The starting design is a 91-residue helical minibinder that lays its first helix across an MmcQ-like protein from Pseudomonadota. All structures here are computer models, and every effect on binding is predicted from them rather than measured.

Target sequence: MTPRQAELLCAGWPGVTMDVKWGHELVFSVGGKMFLVMPMEGGRLAFKVPDERFLELSDQPGIIAAPYLARARWVSVVEPQRFATRELHEHIHTAYGLVRARLTKKLQRELGEWPLPEEKRK

Starting binder: SNAEKHQEMVDLLMLLQVLLQEFENDSEPAKQFQEFLDISAQSPTVEEVKEAVKEWEEETGITLDAFLDEFKRNGAEDIYDFLKKFKEFDQ

On that helix, Val10, Leu13, Met14, Leu15 and Val18 cover a hydrophobic surface formed by the target's Trp22, Val37, Tyr68, Leu69 and Trp74. Binder Glu22 and Glu24 add salt bridges, and binder Ala41 makes a backbone hydrogen bond with target Trp22. Each candidate swaps binder residues in the baseline, the best design so far, and its swaps are kept only if it outperforms that baseline.

The first candidate has tyrosine in place of Gln17, which touches target Met34, and alanine in place of Glu22, which pairs with target Lys48 and Arg102. Predicted binding is reduced. The tyrosine adds contacts with target Lys21 and Trp22, but alanine forms neither salt bridge, a loss that may outweigh the added packing.

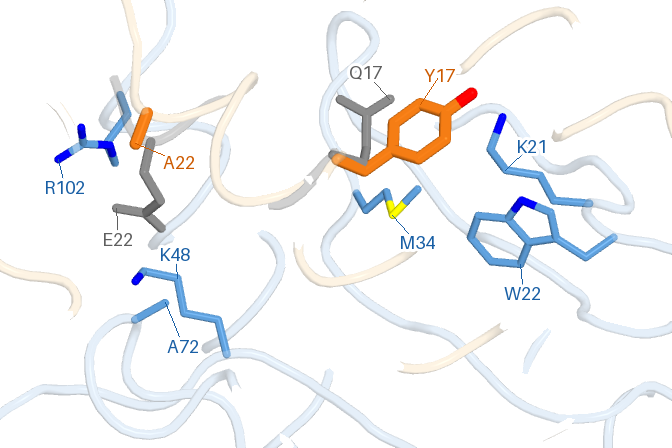
Tyrosine replaces Gln17 and alanine replaces Glu22 near target Met34, Lys48 and Arg102, with old side chains gray, new ones orange and target residues blue. These views use one predicted model apiece and draw its polar contacts as dashes; only those that persist from model to model count as bonds in the text.

Next comes glutamate in place of Met14, which nestles among target Trp22, Val37, Leu69 and Trp74, with leucine in place of Phe82, which rests on target Tyr68. The pair underperforms in silico. Leucine keeps its partner, whereas glutamate loses Leu69 and Trp74 and sits near target Glu25. A buried charge beside a like charge is the likelier culprit.

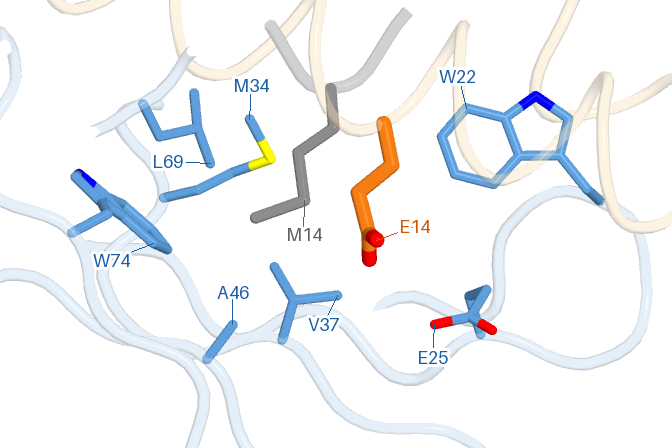
Glutamate replaces Met14 among target Trp22, Glu25, Val37, Leu69 and Trp74.

Two loop swaps put alanine in place of Pro44 and tyrosine in place of Gly75, residues that graze target Gly23 and Arg71, respectively. Predicted binding is improved, and both enter the baseline. Ala44 has no lasting contact, while Tyr75 lies against target Arg71 and Ala72. Either the added packing or altered loop flexibility could be responsible.

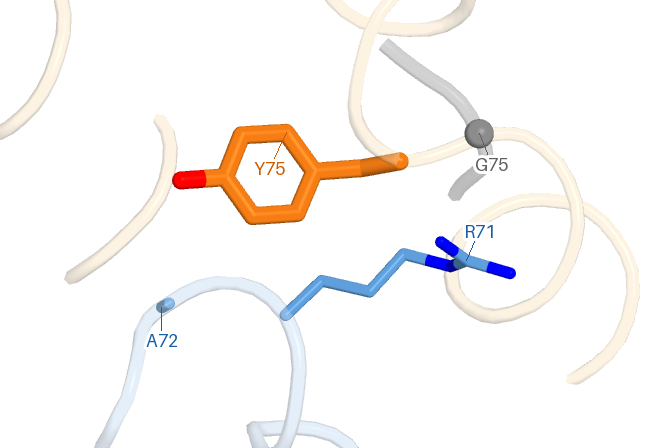
Tyrosine replaces Gly75 beside target Arg71 and Ala72.

Lysine in place of Leu12 is paired with asparagine in place of Asp78. The leucine leans on target Tyr68, and the aspartate brushes Tyr68 and Arg71. The combination is computed to be unfavorable. Neither new residue keeps a steady contact, suggesting a cost to uncovering this patch.

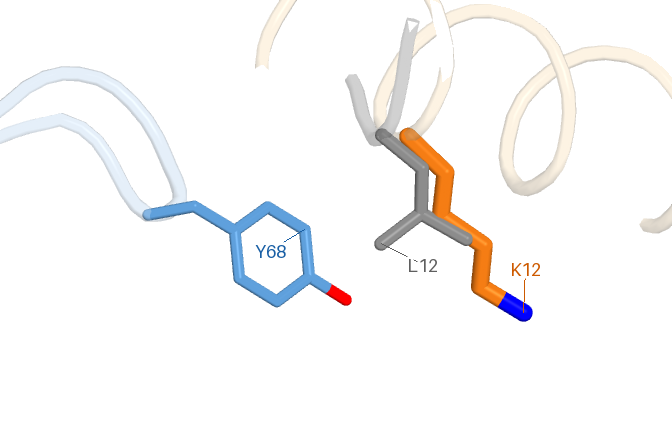
Lysine replaces Leu12 near target Tyr68.

The next candidate carries glutamine in place of Glu77, a salt-bridge partner of target Arg71. Predicted binding is essentially unchanged, so the baseline stands. The bridge disappears, implying that it contributes little.

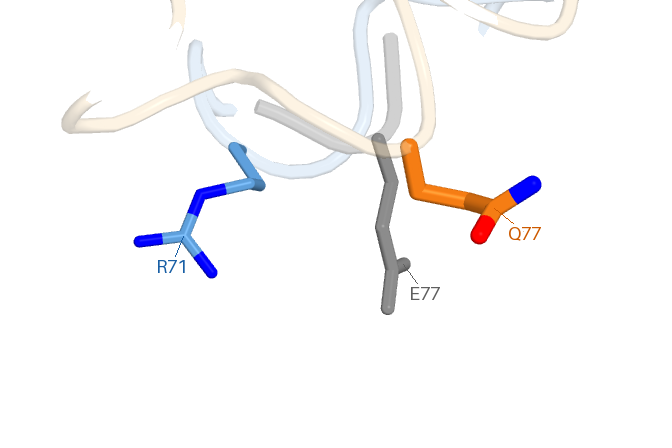
Glutamine replaces Glu77 near target Arg71.

In the second helix, leucine goes in place of Ser40, which only skims target Trp22. This candidate outperforms in silico and becomes the baseline. Leucine also hardly reaches Trp22, although binder Glu22 gains packing against target Arg102. The local contacts do not explain the gain; leucine's preference for helices may contribute.

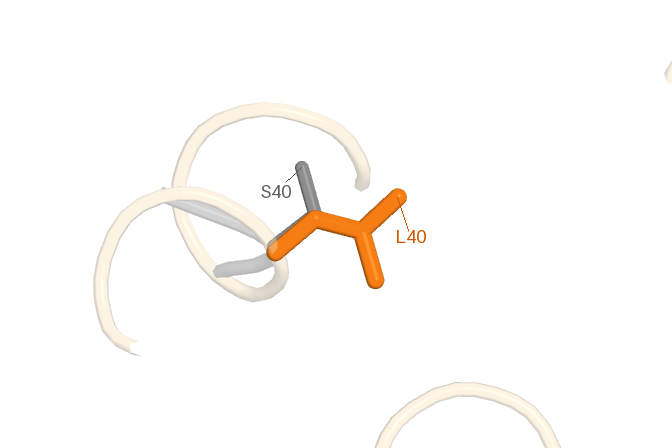
Leucine replaces Ser40, with no target residue close enough to show.

Lysine in place of Ser43 alters a loop residue at the fringe of target Trp22 and Gly23. The design is predicted to bind more tightly, and the lysine is kept. Its contacts are just as marginal, leaving the reason unclear.

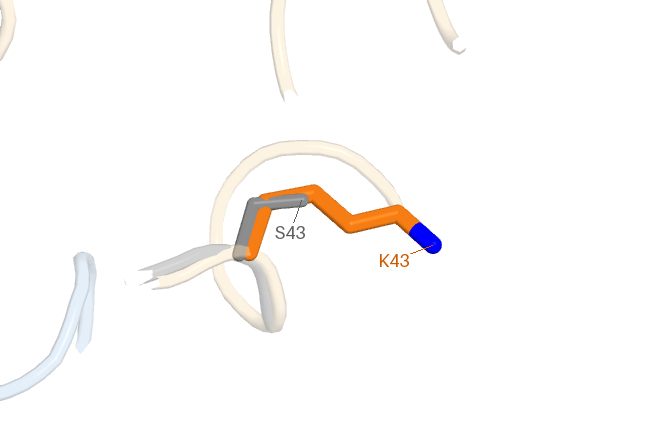
Lysine replaces Ser43, with no target residue near enough to draw.

Another candidate has arginine in place of His6, which touches target His24 and hydrogen-bonds to the backbone of target Trp22, and alanine in place of Lys85, which touches target Tyr68. Predicted binding is about the same, and neither swap is kept. Both packing contacts survive. The hydrogen bond is lost, perhaps offset by a new salt bridge from binder Asp81 to target Arg71.

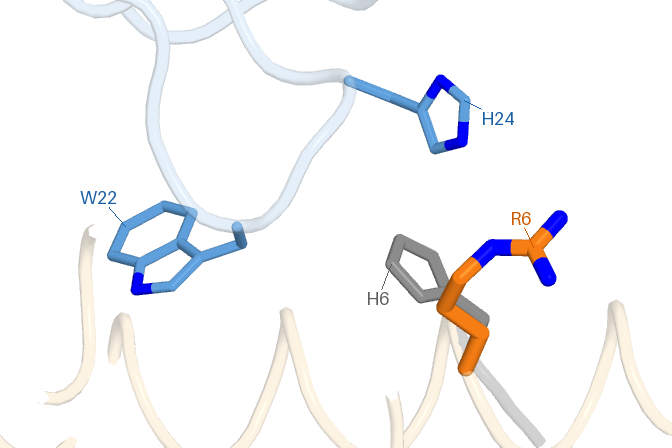
Arginine replaces His6 beside target Trp22 and His24.

Alanine in place of Leu15 shortens a side chain lying against target Tyr68 and Leu69. With predicted binding effectively unchanged, the baseline retains leucine. Alanine reaches both partners, so the extra bulk appears dispensable.

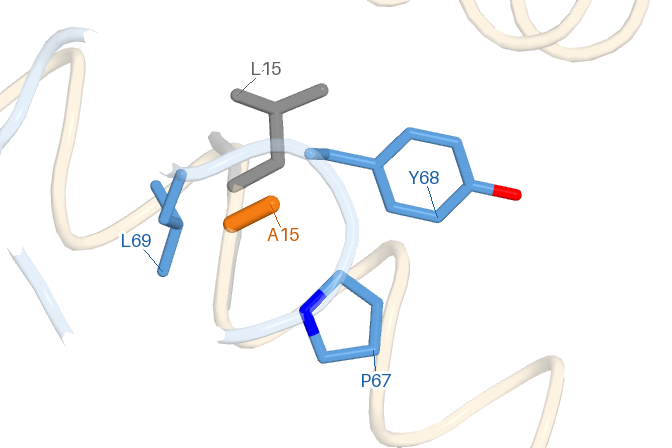
Alanine replaces Leu15 beside target Pro67, Tyr68 and Leu69.

Glycine now returns in place of Tyr75, which contacts target Arg71 and Ala72, together with valine in place of Phe82, which has no steady contact in this baseline. The pair is computed to be favorable and is carried forward. Glycine gives up the tyrosine's contacts, while binder Val82 and Asp78 settle against target Tyr68. Smaller side chains may let the fifth helix fit better, though neither swap can be credited alone.

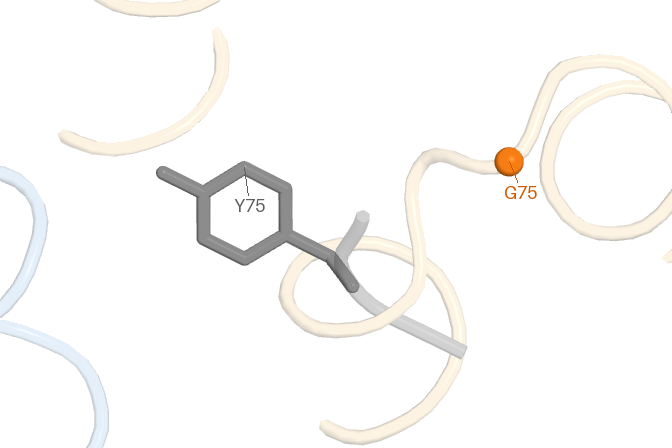
Glycine replaces Tyr75, with the old binder overlaid on the new pose and no target residue close enough to show.

In the fifth helix, asparagine goes in place of Asp81, which touches target Tyr68, and leucine in place of Phe86, which has no steady partner. Predicted binding is reduced. Neither new residue engages the target, and binder Asp78 and Val82 also lose Tyr68, suggesting that the helix shifts.

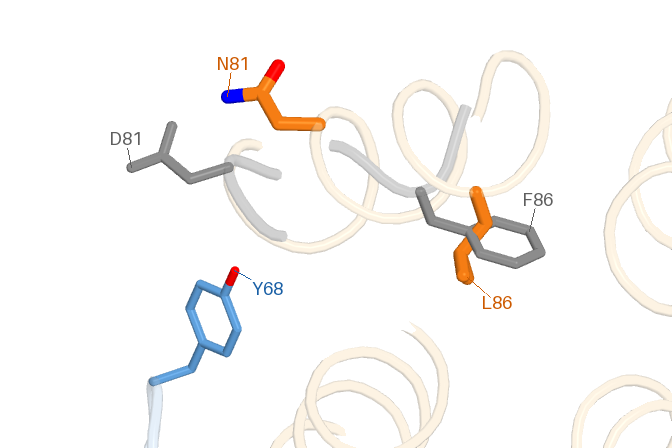
Asparagine replaces Asp81 and leucine replaces Phe86, shown with target Tyr68.

Glutamate in place of Ala41 changes a residue that fits against target Lys21 and Trp22. This candidate is predicted to bind far more weakly. The backbone hydrogen bond persists and a salt bridge to Lys21 forms, but packing against Trp22 is lost, as are contacts from binder Asp78, Asp81 and Val82 to target Tyr68. A long, charged side chain probably fits poorly where the two backbones meet.

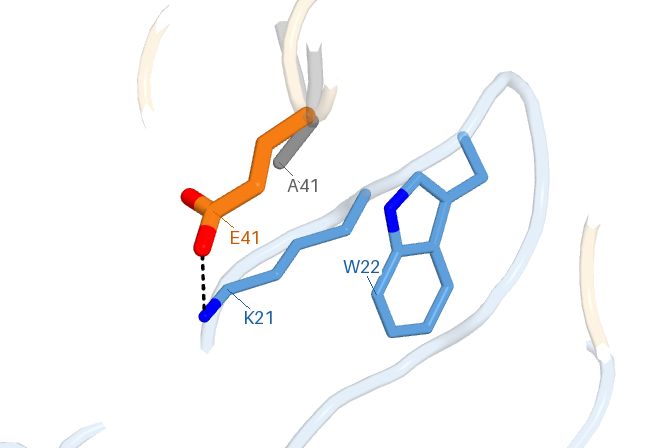
Glutamate replaces Ala41 beside target Lys21 and Trp22.

Next is tryptophan in place of Val10, which sits among target Trp22, His24 and Glu25. It underperforms in silico. The ring touches Trp22 and His24 but not Glu25, and binder His6 loses its hydrogen bond to Trp22. The site seems to suit a compact side chain.

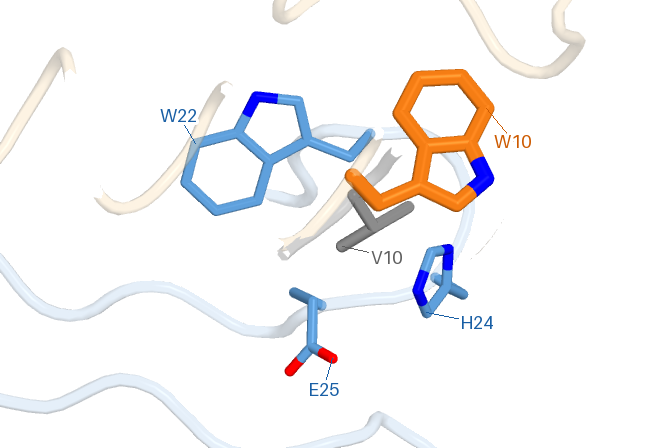
Tryptophan replaces Val10 among target Trp22, His24 and Glu25.

Valine in place of Ala44 enlarges a loop residue that lightly touches target Trp22 and Gly23. The swap is computed to be unfavorable. Valine meets Gly23 more fully, but binder Asp78 and Asp81 leave target Tyr68, so the added bulk may tilt the binder.

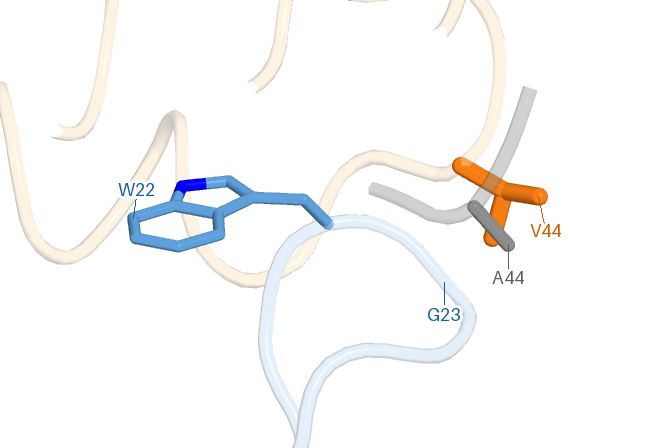
Valine replaces Ala44 near target Trp22 and Gly23.

Arginine in place of Gln7, which hydrogen-bonds to target His24, is combined with glutamate in place of Ala41, the neighbor of target Lys21 and Trp22. Predicted binding is greatly reduced. Arg7 forms a salt bridge with target Glu25, and Glu41 forms one with Lys21. Given its effect alone, Glu41 is the likely cause. Here it keeps its packing against Trp22, so losing that contact cannot be the whole explanation.

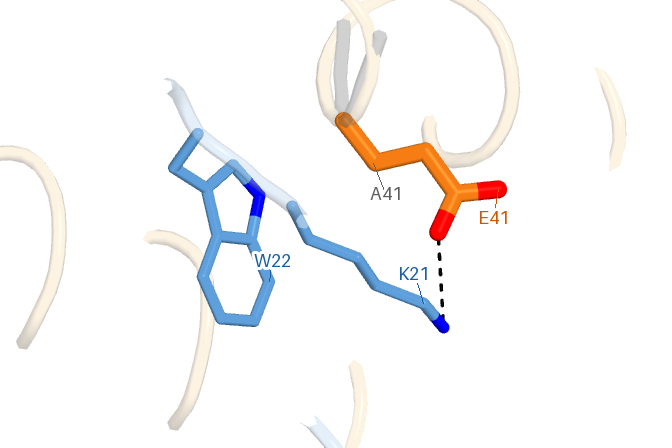
Glutamate replaces Ala41 next to target Lys21 and Trp22.

Lysine in place of Asp78 comes with arginine in place of Lys85. Both old residues touch target Tyr68, and the aspartate also pairs with target Arg71. The design is predicted to bind more weakly. Arg85 gains a hydrogen bond to Tyr68, but Lys78 sets a positive charge beside Arg71, plausibly turning attraction into repulsion.

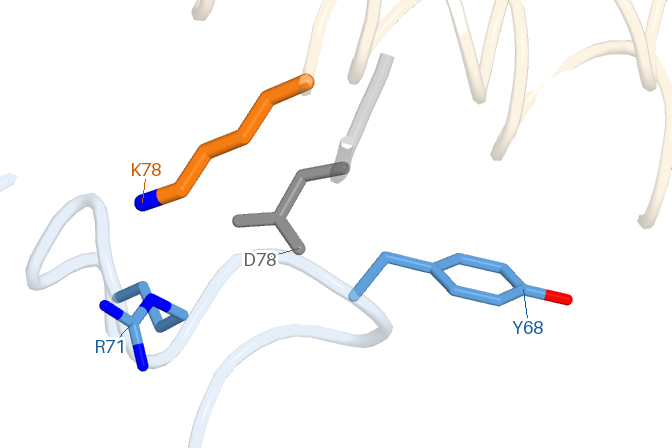
Lysine replaces Asp78 near target Tyr68 and Arg71.

Alanine in place of Leu15 is tried on the present baseline, where the leucine still contacts target Tyr68 and Leu69. Predicted binding is improved, and the swap is kept. Alanine holds both partners, binder Asp11 gains target Pro67 and Tyr68, and binder Leu12 gains Tyr68, while binder Asp78 and Asp81 release it. The smaller residue may let the first helix sit closer. Because the same swap is neutral before positions 75 and 82 change, its value appears to depend on its surroundings.

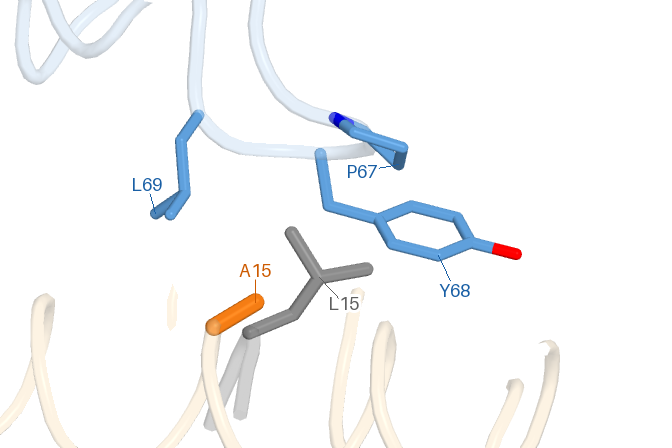
Alanine replaces Leu15 next to target Pro67, Tyr68 and Leu69.

This candidate is the best overall. It has a confidently modelled interface and far outperforms the start in silico, differing from it by Ala15, Leu40, Lys43, Ala44 and Val82.

Final binder: SNAEKHQEMVDLLMALQVLLQEFENDSEPAKQFQEFLDILAQKATVEEVKEAVKEWEEETGITLDAFLDEFKRNGAEDIYDVLKKFKEFDQ

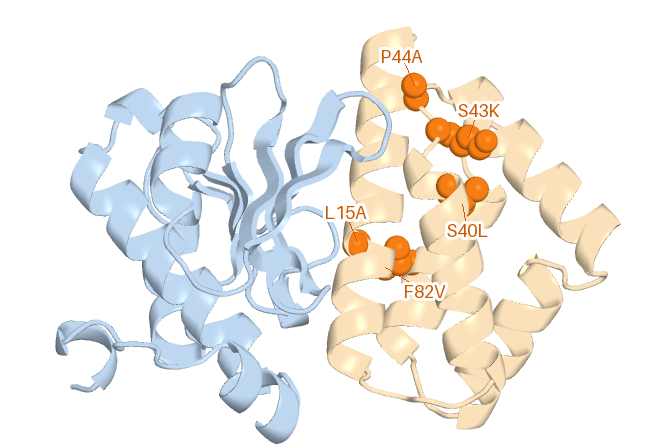
The final complex shows the target in pale blue and the binder in pale orange, with side chains that differ from the start as orange spheres.

Against this target, the predictions favor a first helix with a hydrophobic face: compact Val10 and Leu13 against target Trp22, Met14 reaching target Val37 and Trp74, and Ala15 and Val18 against target Leu69. Around that face, the favored design keeps acidic side chains opposite basic ones, with binder Glu22 at target Lys48 and Arg102, Glu24 at target Lys33 and Arg102, and Asp78 at target Arg71, although no swap tests these singly.

The predictions also favor small residues at binder positions 41 and 44, near target Trp22 and Gly23, along with leucine at 40 and lysine at 43. Valine at 82, facing target Tyr68, is favored together with glycine at 75. The swaps to avoid are glutamate at 41, added bulk at 10 or 44 and, on the evidence of paired swaps, negative charge at 14 or positive charge at 78. In these models, a new salt bridge counts for less than the fit of the surfaces around it.